The target was spore coat protein from the Terrabacteria group.

Target sequence: MNCTNKNGNCINEILSVILVLQENACPENCLDTCDRPMLGGGANCLICNTRPVMLYTCCANGQPWSMPIAKEATACAAGTTSDTCSTVFRVEKIEGNCCTFRVLVTNPDETSLNPYVSTNSFFTMDCSCLCCIRCLTDCYVDCVC

Starting minibinder: GSYYILESFKFQFKKKVSEKKLLKKMNKIFKKYKKKLKIDGILYYYDEEDKILTIELYKIELN

Structure prediction before any mutation:
Amino acid sequence: MNCTNKNGNCINEILSVILVLQENACPENCLDTCDRPMLGGGANCLICNTRPVMLYTCCANGQPWSMPIAKEATACAAGTTSDTCSTVFRVEKIEGNCCTFRVLVTNPDETSLNPYVSTNSFFTMDCSCLCCIRCLTDCYVDCVC
Amino acid sequence: GSYYILESFKFQFKKKVSEKKLLKKMNKIFKKYKKKLKIDGILYYYDEEDKILTIELYKIELN
């Protein structure tokens, strides 16, 4: 039995809405440009650009999908959060059923109001493999546009 | 449920590559290999200092 969601594409639709919301919250890429539309957008800014998600495949037995933070991490077992594995992701692109996520990690800076930092680690998944997503509190993640 | 890696590739770039271009390349590779190897996805990591993209093809474990 394959690991697919047979009840249509409601997860794809939810992720598509999240992607649009995130894109509308990202007026420019994370670059040093003079055309940034907002002054005071530092660590104390209340502007959110990310709805982080946890993903649950149809074969996961209720454990969240886990992916490596960096290239040399050992493969991550479902449900694992560690120095090398994360269960928190940002959707970055959707093409049909092909969904691309960025891996996020807990911000090590305890003084920051931003709960997550971005990584250069991404993965794709056929969204039909997902049976559940969990949306986390909206937040700001630097360098994700 | 976990996953296992089928194949791993590295690509060296000569110049700085934008994230948008990297995401486009990743999706292109996924489409190419999805039917050929019946993979469930690709994970990748971009090392900005060395300009190396590491790509790994994976399948979800059924258990």
């Amino acid at each position: 039995m394959n690991c697919t969601n047979k009840n249509g594409n409601c997860i794809n639709e939810i992720l598509s809405v999240i992607l649009v919301l995130q894109e509308n919250a990202c007026p420019e890429n994370c670059l040093d440009t003079c055309d940034r539309p907002m002054l005071g957008g530092g660590a104390n800014c209340l502007i959110c650009n990310t709805r982080p998600v946890m993903l649950y495949t149809c074969c996961a037995n209720g454990q969240p999908w886990s992916m490596p933070i960096a290239k040399e991490a050992t493969a991550c077992a479902a449900g694992t959060t560690s120095d090398t594995c994360s269960t928190v992701f940002r959707v970055e692109k959707i093409e049909g059923n092909c969904c691309t996520f960025r891996v996020l990690v807990t911000n090590p800076d305890e003084t920051s109001l931003n709960p997550y930092v971005s990584t250069n680690s991404f993965f794709t998944m056929d969204c039909s493999c997902l049976c559940c997503i969990r949306c986390l509190t909206d937040c700001y993640v630097d360098c994700v546009c | 449920g976990s996953y296992y890696i089928l194949e791993s590739f590295k690509f060296q770039f000569k110049k700085k590559v934008s994230e948008k271009k990297l995401l486009k390349k990743m999706n292109k590779i996924f489409k190419k290999y999805k039917k050929k190897l019946k993979i469930d996805g690709i994970l990748y990591y971009y090392d900005e200092e060395d300009k190396i993209l590491t790509i790994e093809l994976y399948k979800i474990e059924l258990n």

All structures and outcomes here are a model's predictions rather than measurements, and real binding may differ.

## Tyr3→Lys

The substitution Tyr3→Lys, in the binder's first strand, was predicted to weaken binding. Tyrosine had rested against the target's Trp65, Met67 and Ala75 and hydrogen-bonded to the Cys76 backbone. Lysine kept most of this and added a bond to the target's Ser66 backbone, but lost Ala75. A flexible, charged chain probably covered this nonpolar patch less well than a ring.

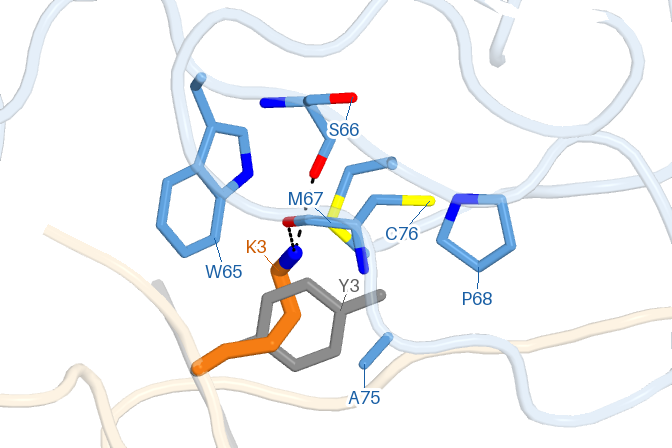
Tyr3→Lys near target Trp65, Met67 and Ala75, with the old side chain gray, the new one orange and target residues blue. These views use one predicted model apiece and draw its polar contacts as dashes; some don't hold up in repeat predictions, and the text doesn't count them.

## Glu19→Asp and Met26→Lys

With Glu19→Asp and Met26→Lys in its helix, the binder was far less likely to bind, by the model, and could not be placed reliably. Glu19 had formed a salt bridge with target Arg102 and touched Phe122, while Met26 had no consistent partner. Aspartate's shorter reach or lysine's added charge could have been responsible.

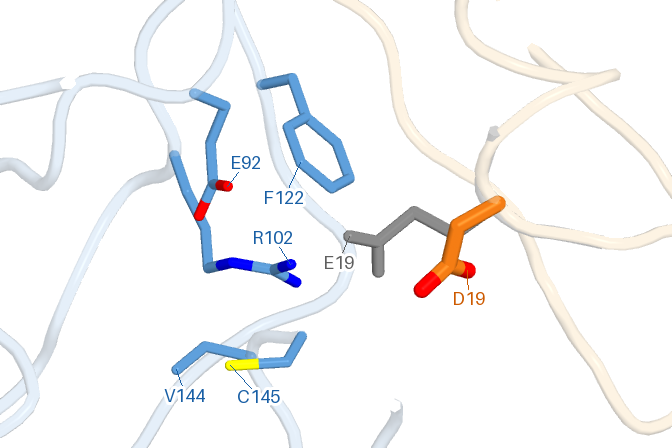
Glu19→Asp, overlaid on the incumbent's pose, with target Glu92, Arg102 and Phe122.

## Tyr44→Leu

Predicted binding was stronger after Tyr44→Leu in the binder's second strand, and this mutant became the incumbent. Both residues paired with target Phe122 through the backbone and lay against it, so the contacts did not explain the gain. The smaller leucine may have fitted more comfortably beside the ring.

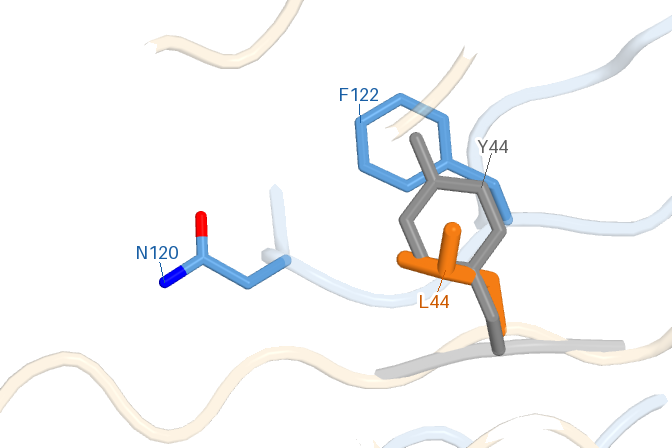
Tyr44→Leu beside target Asn120 and Phe122.

## Leu23→Arg

Leu23→Arg, in the helix, made predicted binding much weaker. Arginine retained leucine's contact with target Phe122 but brought a positive charge close to target Arg102. Repulsion, together with the loss of a wholly nonpolar neighbor for the ring, was a plausible cause.

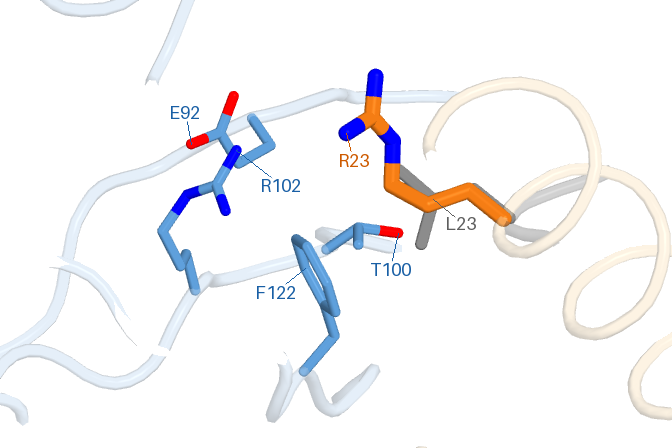
Leu23→Arg among target Glu92, Arg102 and Phe122.

## Ile42→Lys and Leu43→Gln

The second-strand substitutions Ile42→Lys and Leu43→Gln were predicted to weaken binding greatly, and the binder's position became uncertain. Ile42 had paired through its backbone with target Thr124, and Leu43 had met target Met67 and Pro68. Polar side chains may have unsettled this pairing of strands, though neither substitution was tested alone.

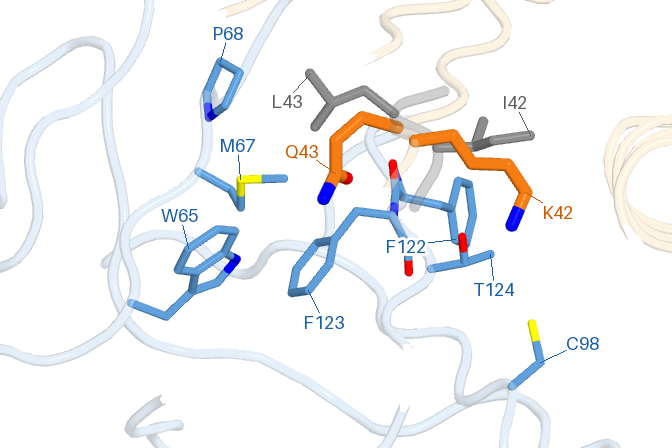
Ile42→Lys and Leu43→Gln, overlaid on the incumbent's pose, with target Met67, Pro68 and Thr124.

## Asn27→Leu and Leu62→Glu

Combining Asn27→Leu in the helix with Leu62→Glu in the tail left predicted binding about the same, and the incumbent stayed. Leucine settled against target Lys93, which asparagine had only grazed. Glu62 kept the contact with target Met1 but lost Cys59. The effects were either small or offsetting.

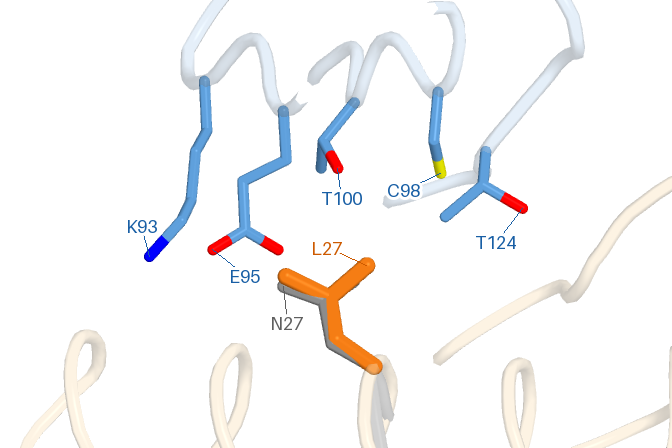
Asn27→Leu with target Lys93, Cys98 and Thr100.

## Ile42→Phe and Glu48→Phe

By the model, a mutant carrying Ile42→Phe in the second strand and Glu48→Phe in the following loop was much less likely to bind. No dependable arrangement of the complex emerged. Glu48 had only brushed target Asn120, whereas Ile42 had been hydrogen-bonded to target Thr124. A bulky ring might have disturbed that pairing, but the loop substitution could also have contributed.

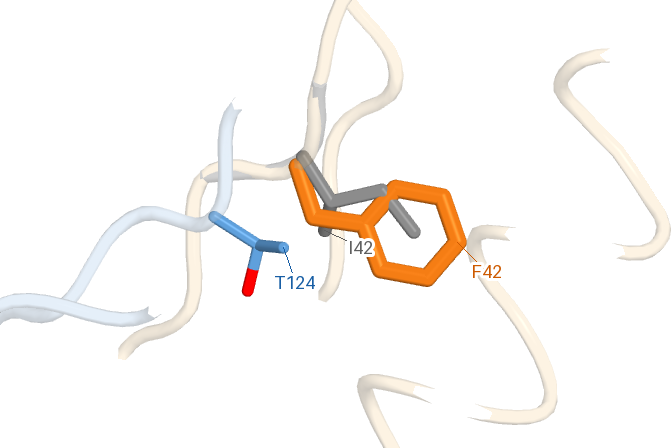
Ile42→Phe beside target Thr124.

## Leu62→Gln

Leu62→Gln made little difference to predicted binding and was not kept. This tail position exchanged the target's Met1 and Cys59 for Cys3, and binder Asn63 lost its hydrogen bond to the Cys59 backbone. The tail's particular partners seemed to matter little.

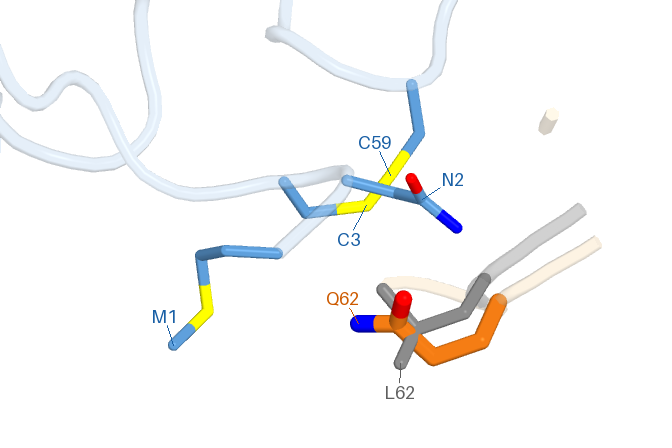
Leu62→Gln near target Met1, Cys3 and Cys59.

## Leu62→Trp

With Leu62→Trp, predicted binding was essentially unchanged, so leucine remained. Tryptophan reached target Cys3, Thr57 and Cys59 but left Met1, and the hydrogen bond from binder Asn63 again disappeared. Tolerance of both an amide and a large ring suggested that position 62 contributed little.

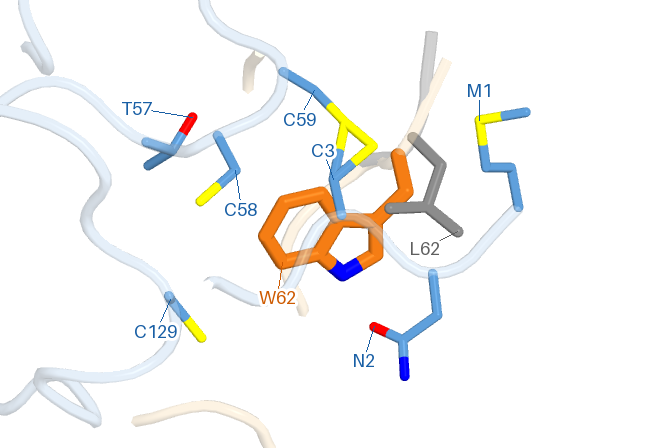
Leu62→Trp near target Cys3, Thr57 and Cys59.

## Ser2→Ile and Asp40→Met

Ser2→Ile near the binder's amino terminus and Asp40→Met in its second strand together gave far weaker predicted binding. Serine had touched target Ala78 and hydrogen-bonded to its backbone, while isoleucine found no lasting partner. Position 40 stayed at the fringe of the interface, and binder Leu43 and Tyr45 lost target Pro68 and Asn120, respectively. Losing the serine's hold may have mattered, although its share could not be separated.

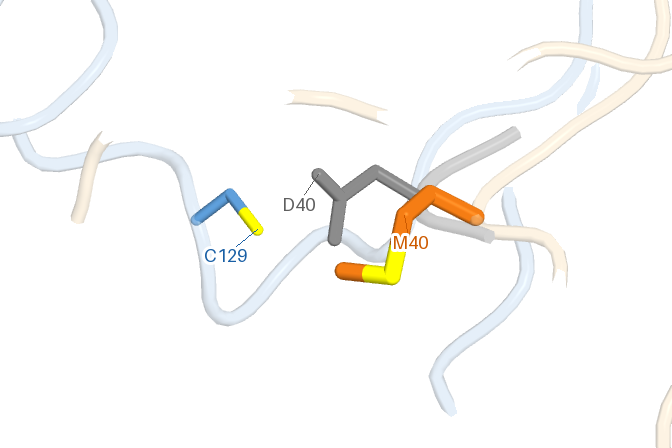
Asp40→Met near target Cys129.

## Glu19→Tyr

The helix substitution Glu19→Tyr was predicted to weaken binding sharply. Tyrosine stayed against target Phe122 and gained a hydrogen bond to Asn120, but gave up the salt bridge with Arg102. That charge pair appeared to be worth more than the new contacts, even with the target's acidic Glu92 nearby.

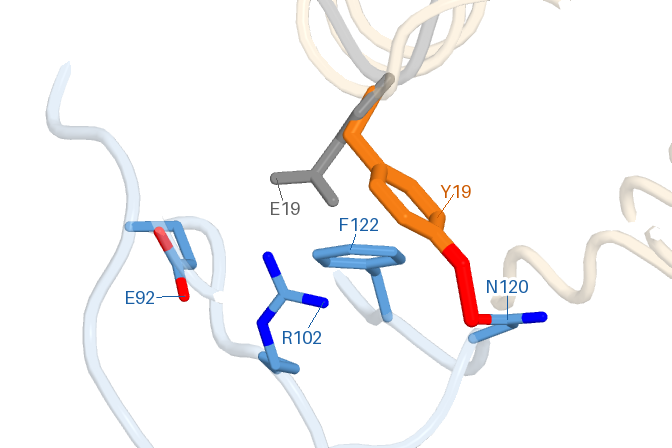
Glu19→Tyr with target Arg102, Asn120 and Phe122.

## Lys10→Gln and Leu43→Ile

The mutant with Lys10→Gln in the first strand and Leu43→Ile in the second was more likely to bind, by the model, and became the incumbent. Glutamine removed a positive charge from beside target Lys71. Isoleucine kept target Met67, while the contact with Pro68 passed to binder Tyr45. Some contact with target Asn120 was lost. Relief of repulsion was a reasonable explanation, but the gain belonged to the pair.

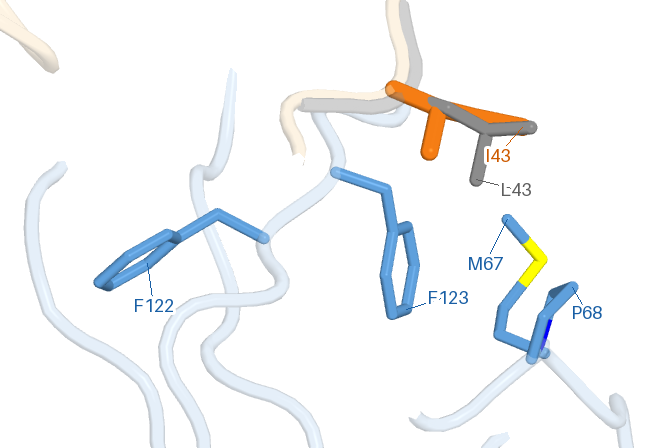
Leu43→Ile with target Met67, Pro68 and Phe123.

## Leu23→Lys and Lys34→Gln

Predicted binding was weaker with Leu23→Lys and Lys34→Gln, both in the helix. Lys23 still touched target Phe122 and formed a salt bridge with Glu92, yet, like arginine before it, lay near the target's positive Arg102. Neither residue at position 34 engaged the target consistently in this comparison, so repulsion at position 23 seemed the likelier cause.

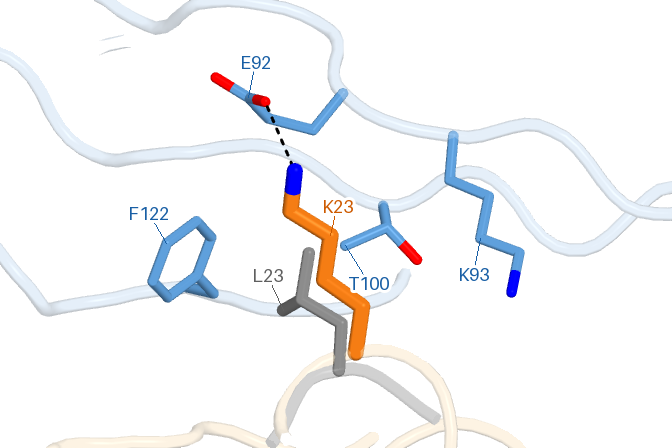
Leu23→Lys with target Glu92, Lys93 and Phe122.

## Asn27→Val and Ile42→Val

Asn27→Val and Ile42→Val were together predicted to strengthen binding, and both were carried forward. In the helix, Val27 nestled against target Lys93 and Cys98, where asparagine had made only glancing contacts. In the second strand, Val42 preserved the backbone pairing with target Thr124. Better nonpolar contact at position 27 may have helped, as may a smaller, still strand-favoring residue at 42.

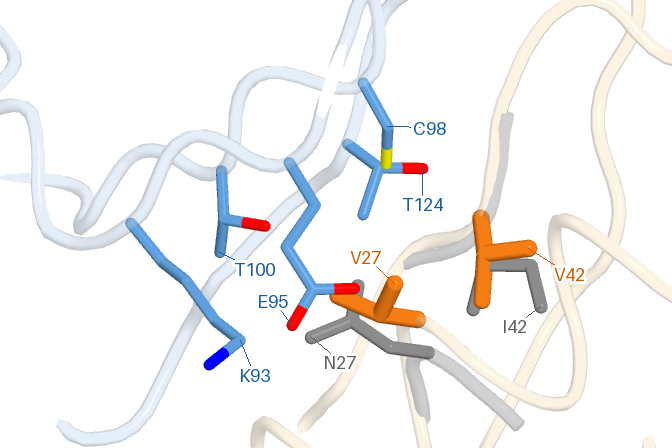
Asn27→Val and Ile42→Val with target Lys93, Cys98 and Thr124.

## Met26→Leu and Val42→Met

Met26→Leu in the helix and Val42→Met in the second strand left the binder less likely to bind, by the model. In the incumbent, Met26 spanned target Phe122, Phe123 and Thr124, whereas leucine reached only Thr124. Met42 maintained the backbone pairing, and binder Asp40 even extended it to target Asp126. The cost may have come from leucine's shorter reach or from losing a β-branched residue in the strand.

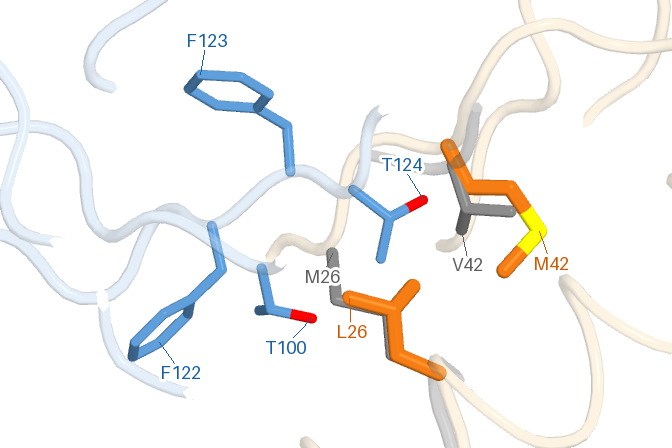
Met26→Leu and Val42→Met with target Phe122, Phe123 and Thr124.

## Leu44→Met and Tyr46→His

After Leu44→Met and Tyr46→His in the second strand, predicted binding was about level with that of the incumbent, which was retained. Met44 still lay against target Phe122, and the backbone bonds to Phe122 and Asn120 persisted. Such bonds require no particular side chain, which probably explained the tolerance.

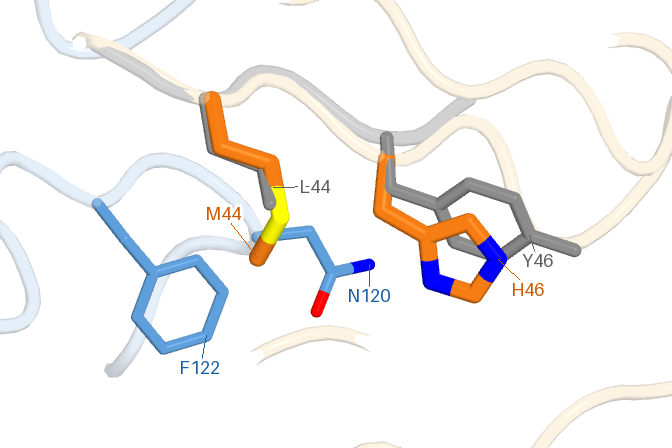
Leu44→Met and Tyr46→His beside target Asn120 and Phe122.

## What the predictions favored

The best design carried Lys10→Gln, Asn27→Val, Ile42→Val, Leu43→Ile and Tyr44→Leu. Its predicted binding was far stronger than that of the starting design, and its interface was modelled with confidence.

Final sequence: GSYYILESFQFQFKKKVSEKKLLKKMVKIFKKYKKKLKIDGVILYYDEEDKILTIELYKIELN

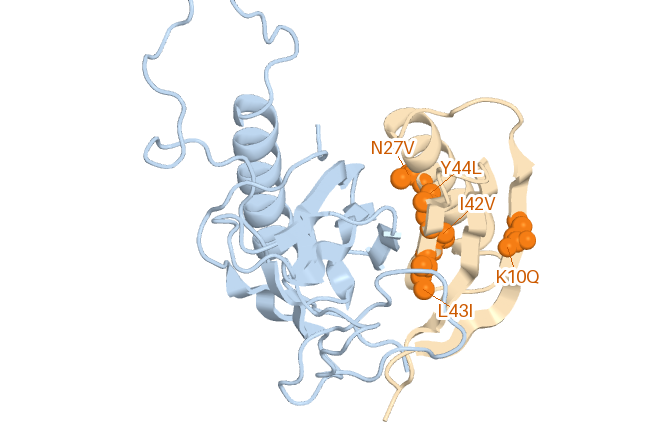
The whole final complex, with the target pale blue, the binder pale orange and side chains that differ from the start as orange spheres.

The predictions favored a binder strand whose positions 42, 44 and 46 paired through the backbone with target Thr124, Phe122 and Asn120. Valine at 42, isoleucine at 43 and leucine or methionine at 44 suited this strand. Along the helix, nonpolar Leu23, Met26, Val27 and Phe30 covered the target's surface around Phe122, Thr124 and Cys98, flanked by salt bridges from binder Glu19, Lys31 and Lys34 to target Arg102, Glu95 and Asp126, respectively. The binder's Tyr3, Tyr58 and Ile60 gathered around target Trp65, with a ring preferred over lysine at position 3, while Ser2 hydrogen-bonded to target Ala78.

Binder position 62 accepted varied side chains. The model disfavored positive charge near target Arg102, and possibly near Lys71, as well as the loss of binder Glu19. On the less certain evidence of paired substitutions, it also disfavored replacing binder Ser2 or Met26, placing a long or bulky side chain at 42, and making position 43 polar.